The target was a putative bacterial pterin-4-alpha-carbinolamine dehydratase, and the binder was a 118-residue nanobody. The site comprised a helix and its adjoining loop, together with surface from near both ends of the target chain. All structures, and every gain or loss described here, were estimated by computation rather than measured.

Target sequence: MGTLDHLKCEACSVNAHRLSADEIASLMPDVPHWELIEDGTIQKLKRVFRTDNFIQSIALTNAIAEQAEKENHHPQLIVEYSSVTVIWWTHKIHGLHKNDFIMAYHTSTLYANMAG

Starting nanobody: QVQLQESGGGLVQPGGSLRLSCIASGRTDSIASMGWFRQVPGKERTFVSGINLEVDATYYVNSVKGRFTISRDRAKNTVYLQMNSLKPEDTAVYYCAAKIPLIEPKYWGQGTQVTVSS

This is the structural model for those sequences.
């Protein structure tokens, strides 16, 4: 089917479509637990993932890094003793692109698979 | 594969309330979220509110925050939109929608008219 096709990032240029407030609102239900934040004027998606120990934090970080390399889209990561903070946005467009939502969705899936 | 049926629309005075309902049937196991869109003649449907069906997280456009509340009854496979403090600009056809993750809504109801006028 076409379900998996929509979960792949597309190439992103400086002219790529920056999502409007309405478009963002319509996508947020698909990425529960992610926060829409503003850093200056740049909108970003943020989630803090709780972990049991630092080894688990590193393991989650490595899983995210592998997915980021596969999709050629990369997050800000803050790795701490019992948490990993993950922040997605698209630098080239100073805001959010559909790719950021795709990556947030993948990130959540990686975490769920680690816990299960 | 998924059928959506709305009800609850009508005519109401400014400041009044309505509760919309949307019953989902069919193969609903792939649906990640449900929500409400609205459309005025000559314009595109615009998002109003949505709910994630796994965790019941709710989302609203700014123009309805504090006035509208989305909820659902899992046993009845029904999503509700409680619309309070209605304004003339809320007048529209309201559509229930269901979507699989990260795509535009795939399934739509037939729509229910909400008219707010004195």
């Amino acid at each position: 089917m076409g379900t998996l096709d929509h979960l792949k990032c597309e190439a992103c240029s400086v002219n790529a479509h920056r999502l409007s407030a309405d478009e963002i609102a319509s996508l947020m239900p698909d990425v529960p637990h992610w926060e829409l934040i503003e850093d200056g004027t740049i909108q970003k998606l943020k989630r803090v993932f709780r972990t049991d120990n630092f080894i688990q934090s590193i393991a989650l970080t490595n899983a995210i890094a592998e997915q980021a390399e596969k999709e050629n889209h990369h997050p800000q990561l803050i790795v701490e003793y019992s948490s990993v903070t993950v922040i997605w946005w698209t630098h080239k467009i100073h805001g959010l692109h559909k790719n950021d939502f795709i990556m947030a969705y993948h990130t959540s899936t990686l975490y769920a698979n680690m816990a299960g | 594969q998924v059928q959506l049926q709305e009800s609850g629309g009508g005519l109401v005075q400014p400041g009044g309330s309505l509760r919309l309902s949307c019953i989902a049937s069919g193969r609903t196991d792939s649906i990640a979220s449900m929500g409400w869109f609205r459309q005025v003649p000559g314009k595109e449907r615009t998002f109003v509110s949505g709910i994630n069906l796994e965790v019941d997280a709710t989302y609203y456009v700014n123009s309805v925050k504090g006035r509208f509340t989305i909820s659902r009854d899992r046993a009845k496979n029904t999503v509700y939109l409680q619309m309070n403090s209605l304004k003339p600009e809320d007048t529209a056809v309201y559509y229930c929608a269901a979507k699989i993750p990260l795509i535009e809504p795939k399934y739509w109801g037939q729509g229910t008219q909400v008219t707010v006028s004195s």

Residues were numbered sequentially along each chain, not by an antibody scheme. Initially, the binder's CDR3 placed Leu102 against target Leu7, Phe101, Ile102 and Tyr105, while binder Ser33, Lys99 and the Leu102 backbone made polar contacts with target Asp30. CDR2 covered target Met28, Pro29 and Pro32, and framework Phe47 rested on target Ala25 and Ser26. Each variant was built from the best design so far, termed the parent.

## Variant 1

Relative to the parent, isoleucine in place of Tyr59, arginine in place of Lys99 and lysine in place of Pro101 made the predicted interaction much weaker. The tyrosine had covered target Met28 and Pro29, Lys99 had paired with target Asp30, and the proline had touched target His6 and Tyr105. No reliable binding arrangement emerged to show which change mattered.

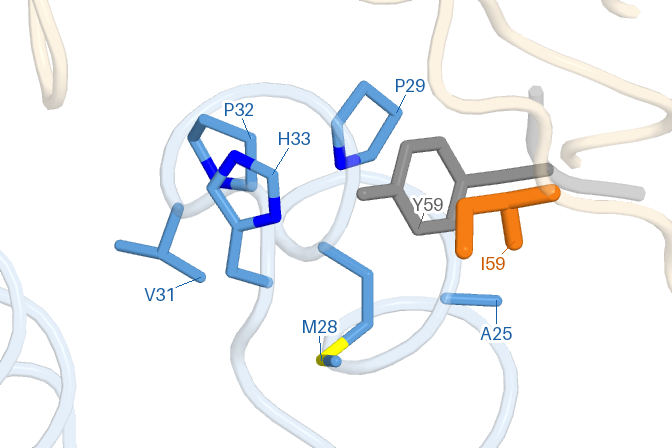
Isoleucine in place of Tyr59 near target Met28 and Pro29, with the old side chain gray, the new one orange and target residues blue. Dashes in these pictures mark polar contacts in a single prediction; the discussion ignores those that don't recur across predictions.

## Variant 2

With serine in place of Val55 and methionine in place of Tyr59, the binder likely ranked far below the parent in predicted binding. Its placement was uncertain. Both CDR2 changes may have eroded the nonpolar cover over target Met28, Pro29 and Pro32.

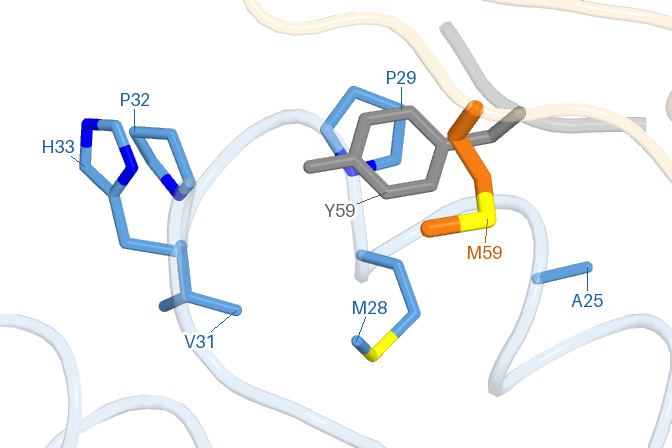
Methionine in place of Tyr59, near target Met28, Pro29 and Pro32.

## Variant 3

Phenylalanine in place of Leu102, set against the parent, gave weaker predicted binding. The ring kept leucine's contacts, but binder Ser33 lost its hydrogen bond to target Asp30, and binder Ile103 left target His6. The added bulk may have displaced its neighbors.

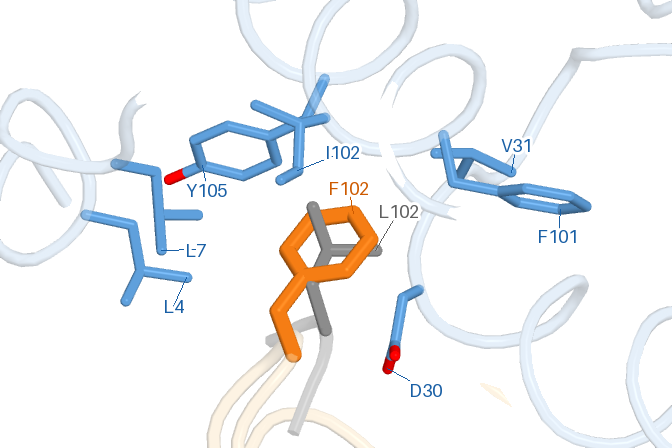
Phenylalanine in place of Leu102, with target Leu7, Phe101, Ile102 and Tyr105.

## Variant 4

Arginine in place of Asn52, phenylalanine in place of Tyr59 and arginine in place of Lys99 greatly weakened the modelled interaction. Asn52 had hydrogen-bonded to the backbone of target Pro29, a short-range contact that a long arginine might not reproduce. The complex could not be modelled confidently, leaving the cause open.

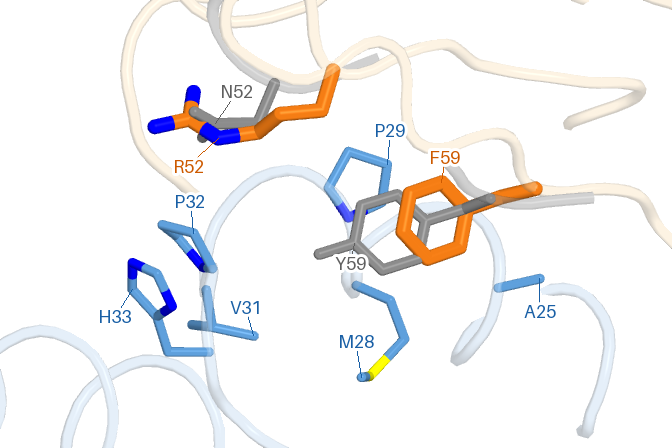
Phenylalanine in place of Tyr59 and arginine in place of Asn52, near target Pro29 and Pro32.

## Variant 5

With tyrosine in place of Asn52, threonine in place of Tyr59 and isoleucine in place of Leu102, the binder was expected to fall far below the parent. The changes altered both the CDR2 contacts around target Pro29 and the CDR3 contact with the hydrophobic patch, and no dependable arrangement was found.

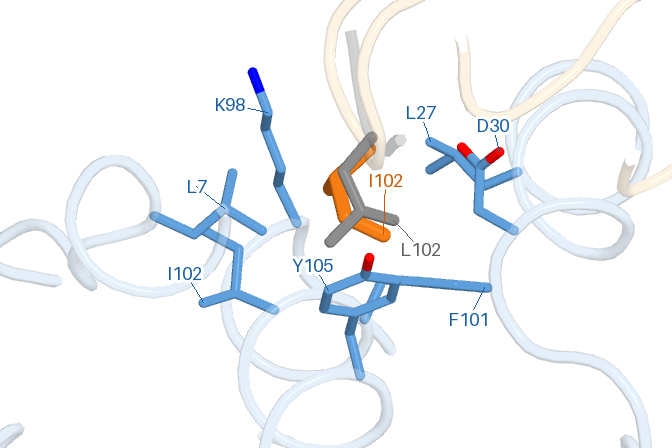
Isoleucine in place of Leu102, near target Phe101, Ile102 and Tyr105.

## Variant 6

For glycine in place of Ser33 and alanine in place of Val55, the prediction was weaker binding than the parent's. Alanine still reached target Pro32, but glycine offered nothing to replace serine's hydrogen bond to target Asp30. Binder Lys99 also lost its bond to the backbone of target Ser26.

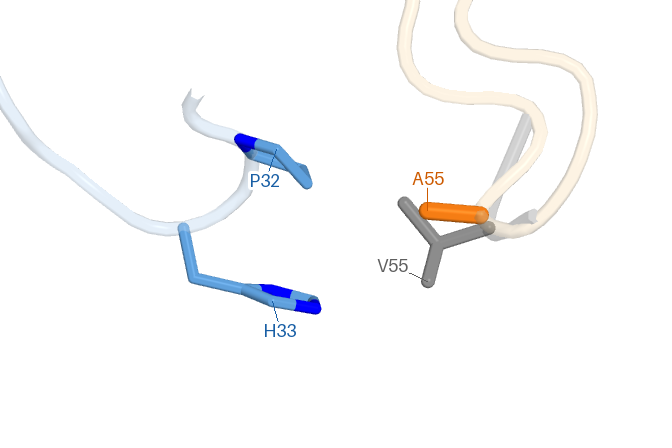
Alanine in place of Val55, beside target Pro32 and His33.

## Variant 7

Relative to the parent, valine in place of Ser33 made the predicted interaction stronger. This CDR1 residue exchanged its hydrogen bond to target Asp30 for packing against both Pro29 and Asp30. A small nonpolar side chain apparently suited the proline ring better than a hydroxyl did. This variant became the parent.

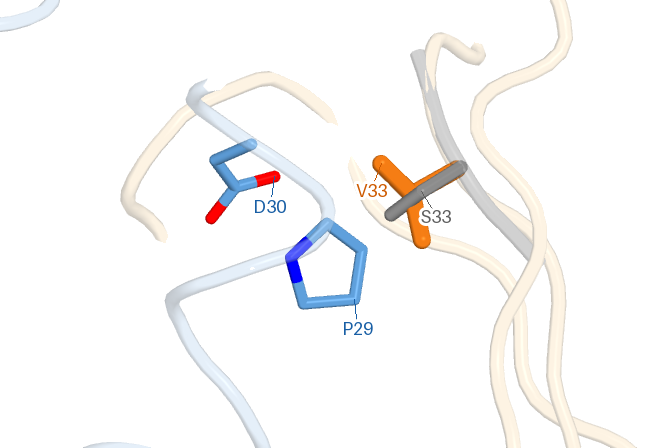
Valine in place of Ser33, beside target Pro29 and Asp30.

## Variant 8

With phenylalanine in place of Ile100, leucine in place of Pro101 and leucine in place of Glu104, the binder likely ranked above the parent in predicted binding. Position 100 still only grazed target Asp30. Leu101 kept the backbone hydrogen bond to target His6 and the contact with Tyr105, and also reached Asp30. Where glutamate had made no lasting contact, Leu104 lay against target Glu23 and Leu27, plausibly adding nonpolar cover while removing a charge near an acidic residue.

Framework Thr46 and Phe47 gained contact with target Asp22, while binder Asn52 and Val55 left target Pro32. The changes were not tested separately, and all were carried forward.

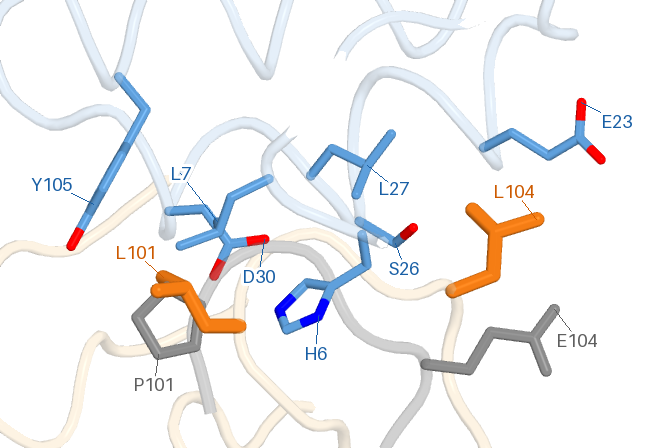
Leucine in place of both Pro101 and Glu104, with target His6, Glu23, Leu27 and Tyr105.

## Variant 9

Isoleucine in place of Leu101 with glutamine in place of Pro105, versus the parent, gave much weaker predicted binding. Isoleucine kept leucine's contacts, but glutamine lost proline's contact with target Ser26, and binder Phe47 withdrew from target Asp22 and Ser26. Removing the proline may also have loosened CDR3.

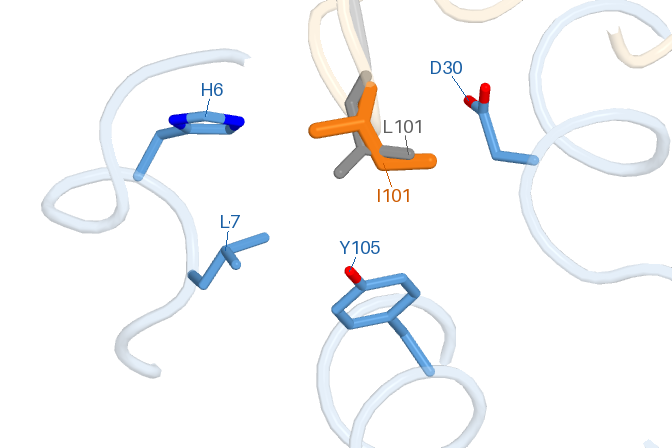
Isoleucine in place of Leu101, with target His6, Asp30 and Tyr105.

## Variant 10

Isoleucine in place of Leu101, aspartate in place of Leu102 and phenylalanine in place of Ile103 made the predicted interaction far weaker. The binder shifted, and Phe103 took over the hydrophobic patch, while Asp102 only brushed target Leu7 and Lys98. The backbone bonds from positions 101 and 102 to target His6 and Asp30 disappeared. A carboxylate was probably ill suited to a nonpolar surface bordered by Asp30.

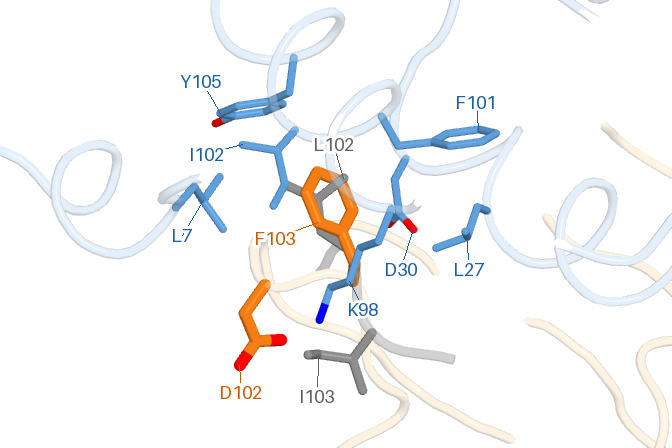
Phenylalanine in place of Ile103 and aspartate in place of Leu102, near target Leu7, Lys98 and Phe101.

## Variant 11

With phenylalanine in place of Leu102, the binder was predicted to rank far below this newer parent. The ring touched target Leu7 but lost Phe101 and Ile102. Binder Leu101 lost its bond to target His6, and binder Leu104 left target Glu23, again suggesting that this loop accommodated the ring poorly.

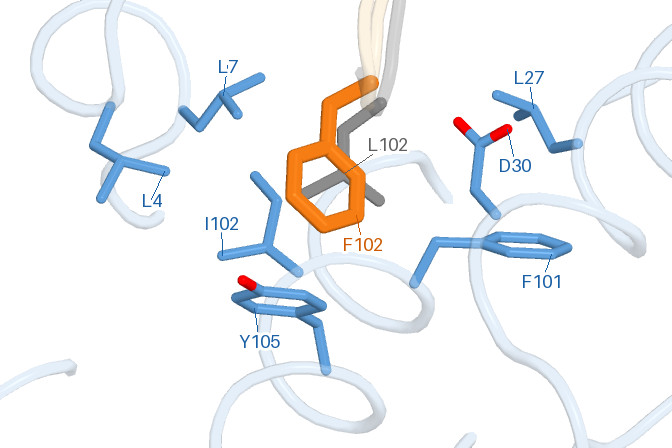
Phenylalanine in place of Leu102, with target Leu7, Asp30 and Tyr105.

## Variant 12

For leucine in place of Phe100, isoleucine in place of Leu102 and phenylalanine in place of Leu104, computed binding was much weaker than the parent's. Neither Leu100 nor Phe104 held a steady contact, so position 104 no longer covered target Glu23 and Leu27. Position 102 lost target Ile102 and its backbone bond to Asp30.

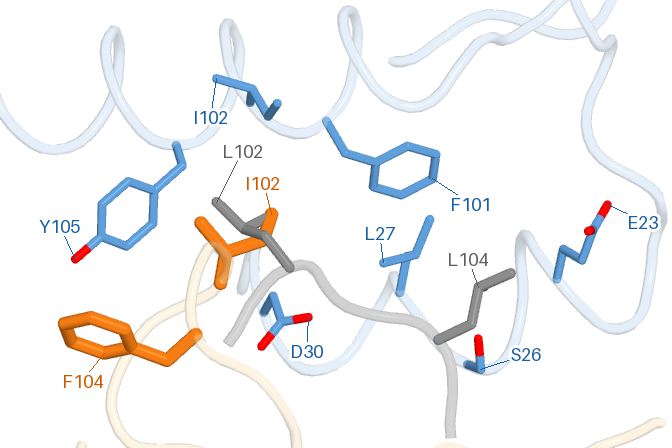
Isoleucine in place of Leu102 and phenylalanine in place of Leu104, near target Glu23, Leu27 and Phe101.

## Variant 13

Relative to the parent, lysine in place of Val33, tryptophan in place of Tyr59 and threonine in place of Ile103 sharply weakened the predicted interaction. No trustworthy complex was obtained. The first two changes put larger side chains beside target Pro29 and may have crowded it, while the third altered a contact with target His6.

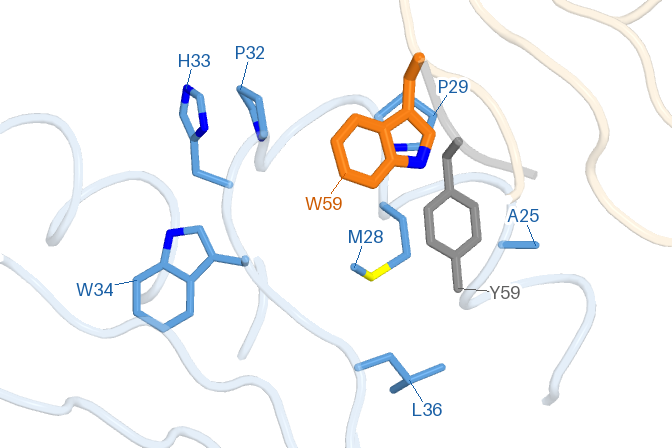
Tryptophan in place of Tyr59, near target Ala25, Met28 and Pro29.

## Variant 14

With valine in place of Leu101, the binder likely ranked far below the parent in predicted binding. Valine retained the contacts with target His6, Asp30 and Tyr105, although binder Phe47 stopped packing against target Asp22. The contacts did not explain so large a drop. Branching next to the backbone, shared with isoleucine, may have been unfavorable here.

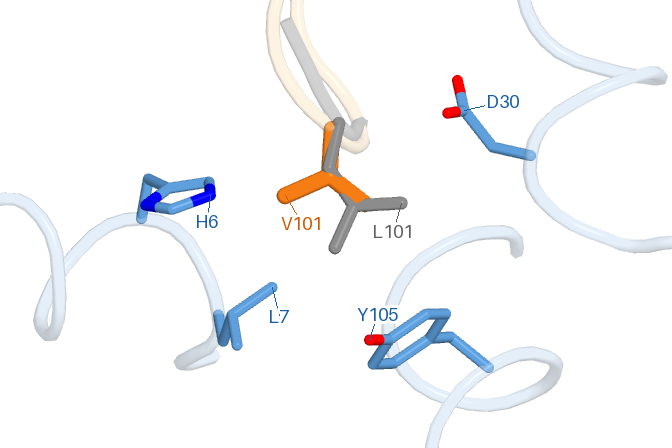
Valine in place of Leu101, with target His6, Asp30 and Tyr105.

## Variant 15

Valine in place of Leu102, compared with the parent, gave much weaker computed binding. The shorter side chain no longer reached target Ile102, and the backbone bond to target Asp30 was lost, as with isoleucine in variant 12. The framework also left target Asp22. Leucine's shape evidently mattered beyond its hydrophobicity.

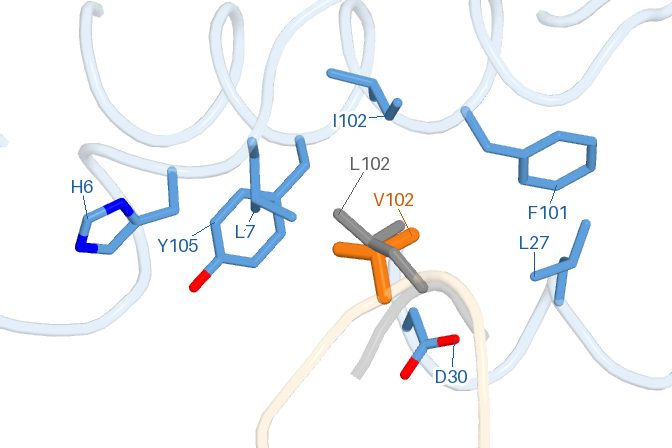
Valine in place of Leu102, with target Asp30, Phe101, Ile102 and Tyr105.

## Variant 16

Glutamine in place of Tyr59, isoleucine in place of Leu101 and valine in place of Leu104 made the modelled interaction much weaker. Glutamine kept target Met28 and Pro29 but lost Ala25, and isoleucine preserved leucine's contacts. Valine, perhaps too short, no longer touched target Glu23 or Leu27.

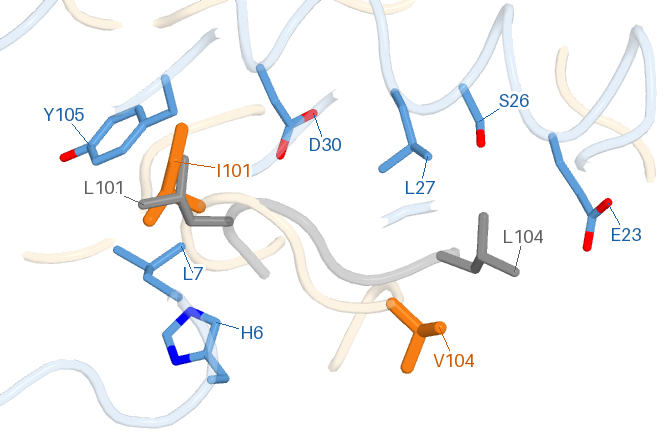
Isoleucine in place of Leu101 and valine in place of Leu104, near target His6, Glu23 and Leu27.

## Variant 17

With tyrosine in place of Leu102, the binder was expected to rank far below the parent. The binder moved, and tyrosine touched target Leu7 and Ile102 while losing Asp30, Phe101 and Tyr105. A large ring bearing a hydroxyl probably fitted poorly where leucine had sat.

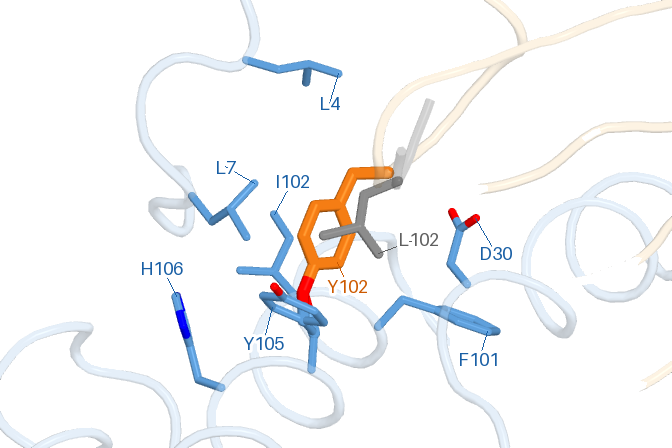
Tyrosine in place of Leu102, near target Leu7, Ile102 and Tyr105.

## Variant 18

Isoleucine in place of Val33, versus the parent, gave weaker predicted binding. It kept target Pro29 and added Asp30, but binder Thr46 and Phe47 lost their packing against target Asp22. The extra carbon may have nudged the framework away.

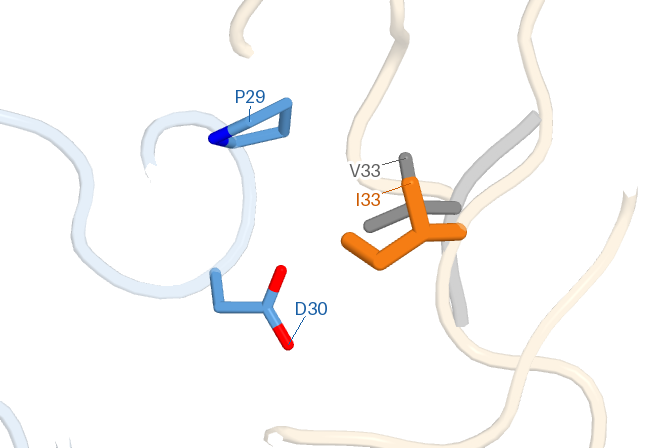
Isoleucine in place of Val33, beside target Pro29 and Asp30.

## Variant 19

Relative to the parent, serine in place of Lys99 and phenylalanine in place of Leu102 made the predicted interaction stronger. Serine gave up the salt bridge to target Asp30 and the contact with Ser26, and Phe102 kept only its backbone bond to Asp30. The binder settled differently, with its Ile103 against target Leu27, Lys98 and Ile102, its Phe100 against target Leu4 and Tyr105, and its Leu104 against target Leu7. The framework left target Asp22, but binder Phe37 reached target Ser26, and Asn52 and Val55 returned to target Pro32.

Phenylalanine alone had been strongly unfavorable in the same parent (variant 11), so removing the lysine probably allowed this rearrangement. Serine was not tested alone. Both changes were kept.

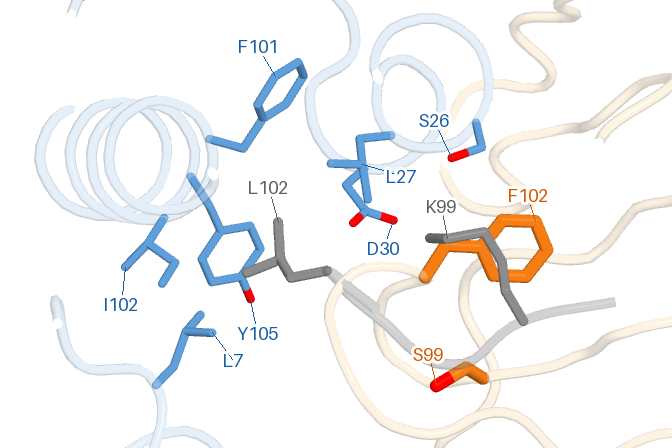
Phenylalanine in place of Leu102 and serine in place of Lys99, near target Ser26, Asp30 and Tyr105.

## Final design and preferences of the site

Variant 19 was the best design overall, with a confidently modelled interface and much stronger predicted binding than the start. It carried Val33, Ser99, Phe100, Leu101, Phe102 and Leu104.

Final nanobody: QVQLQESGGGLVQPGGSLRLSCIASGRTDSIAVMGWFRQVPGKERTFVSGINLEVDATYYVNSVKGRFTISRDRAKNTVYLQMNSLKPEDTAVYYCAASFLFILPKYWGQGTQVTVSS

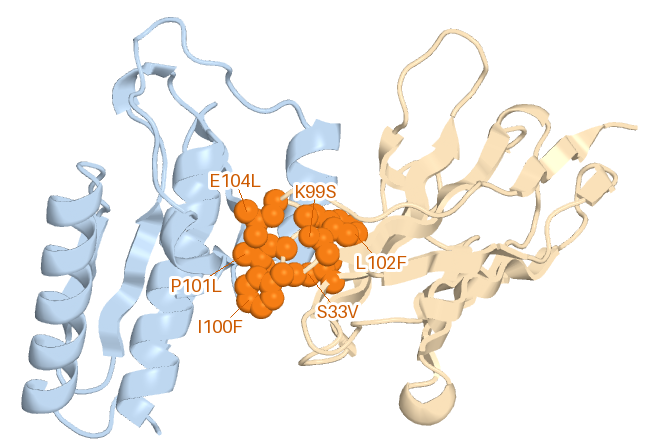
The whole final complex, with the target pale blue, the binder pale orange and side chains that differ from the start as orange spheres.

The predictions favored a hydrophobic CDR3 spread over target Leu4, Leu7, Leu27, Ile102 and Tyr105, with backbone hydrogen bonds to Asp30. Leucine was preferred at binder position 101 and was retained at 104. At 102, leucine outperformed every replacement while Lys99 remained, and phenylalanine was favored only alongside Ser99, when Ile103 took up the packing. Neither the salt bridge to target Asp30 nor contact with Asp22 was indispensable.

Around target Pro29 and Pro32, the predictions favored a compact valine at binder position 33, with Asn52, Val55 and Tyr59 retained and framework phenylalanines against target Ser26. Every variant that replaced Tyr59 fared much worse, though always with other changes present. The predictions argued against enlarging Val33, shortening Leu101 or Leu102 to valine, and placing tyrosine or, less certainly, aspartate at position 102.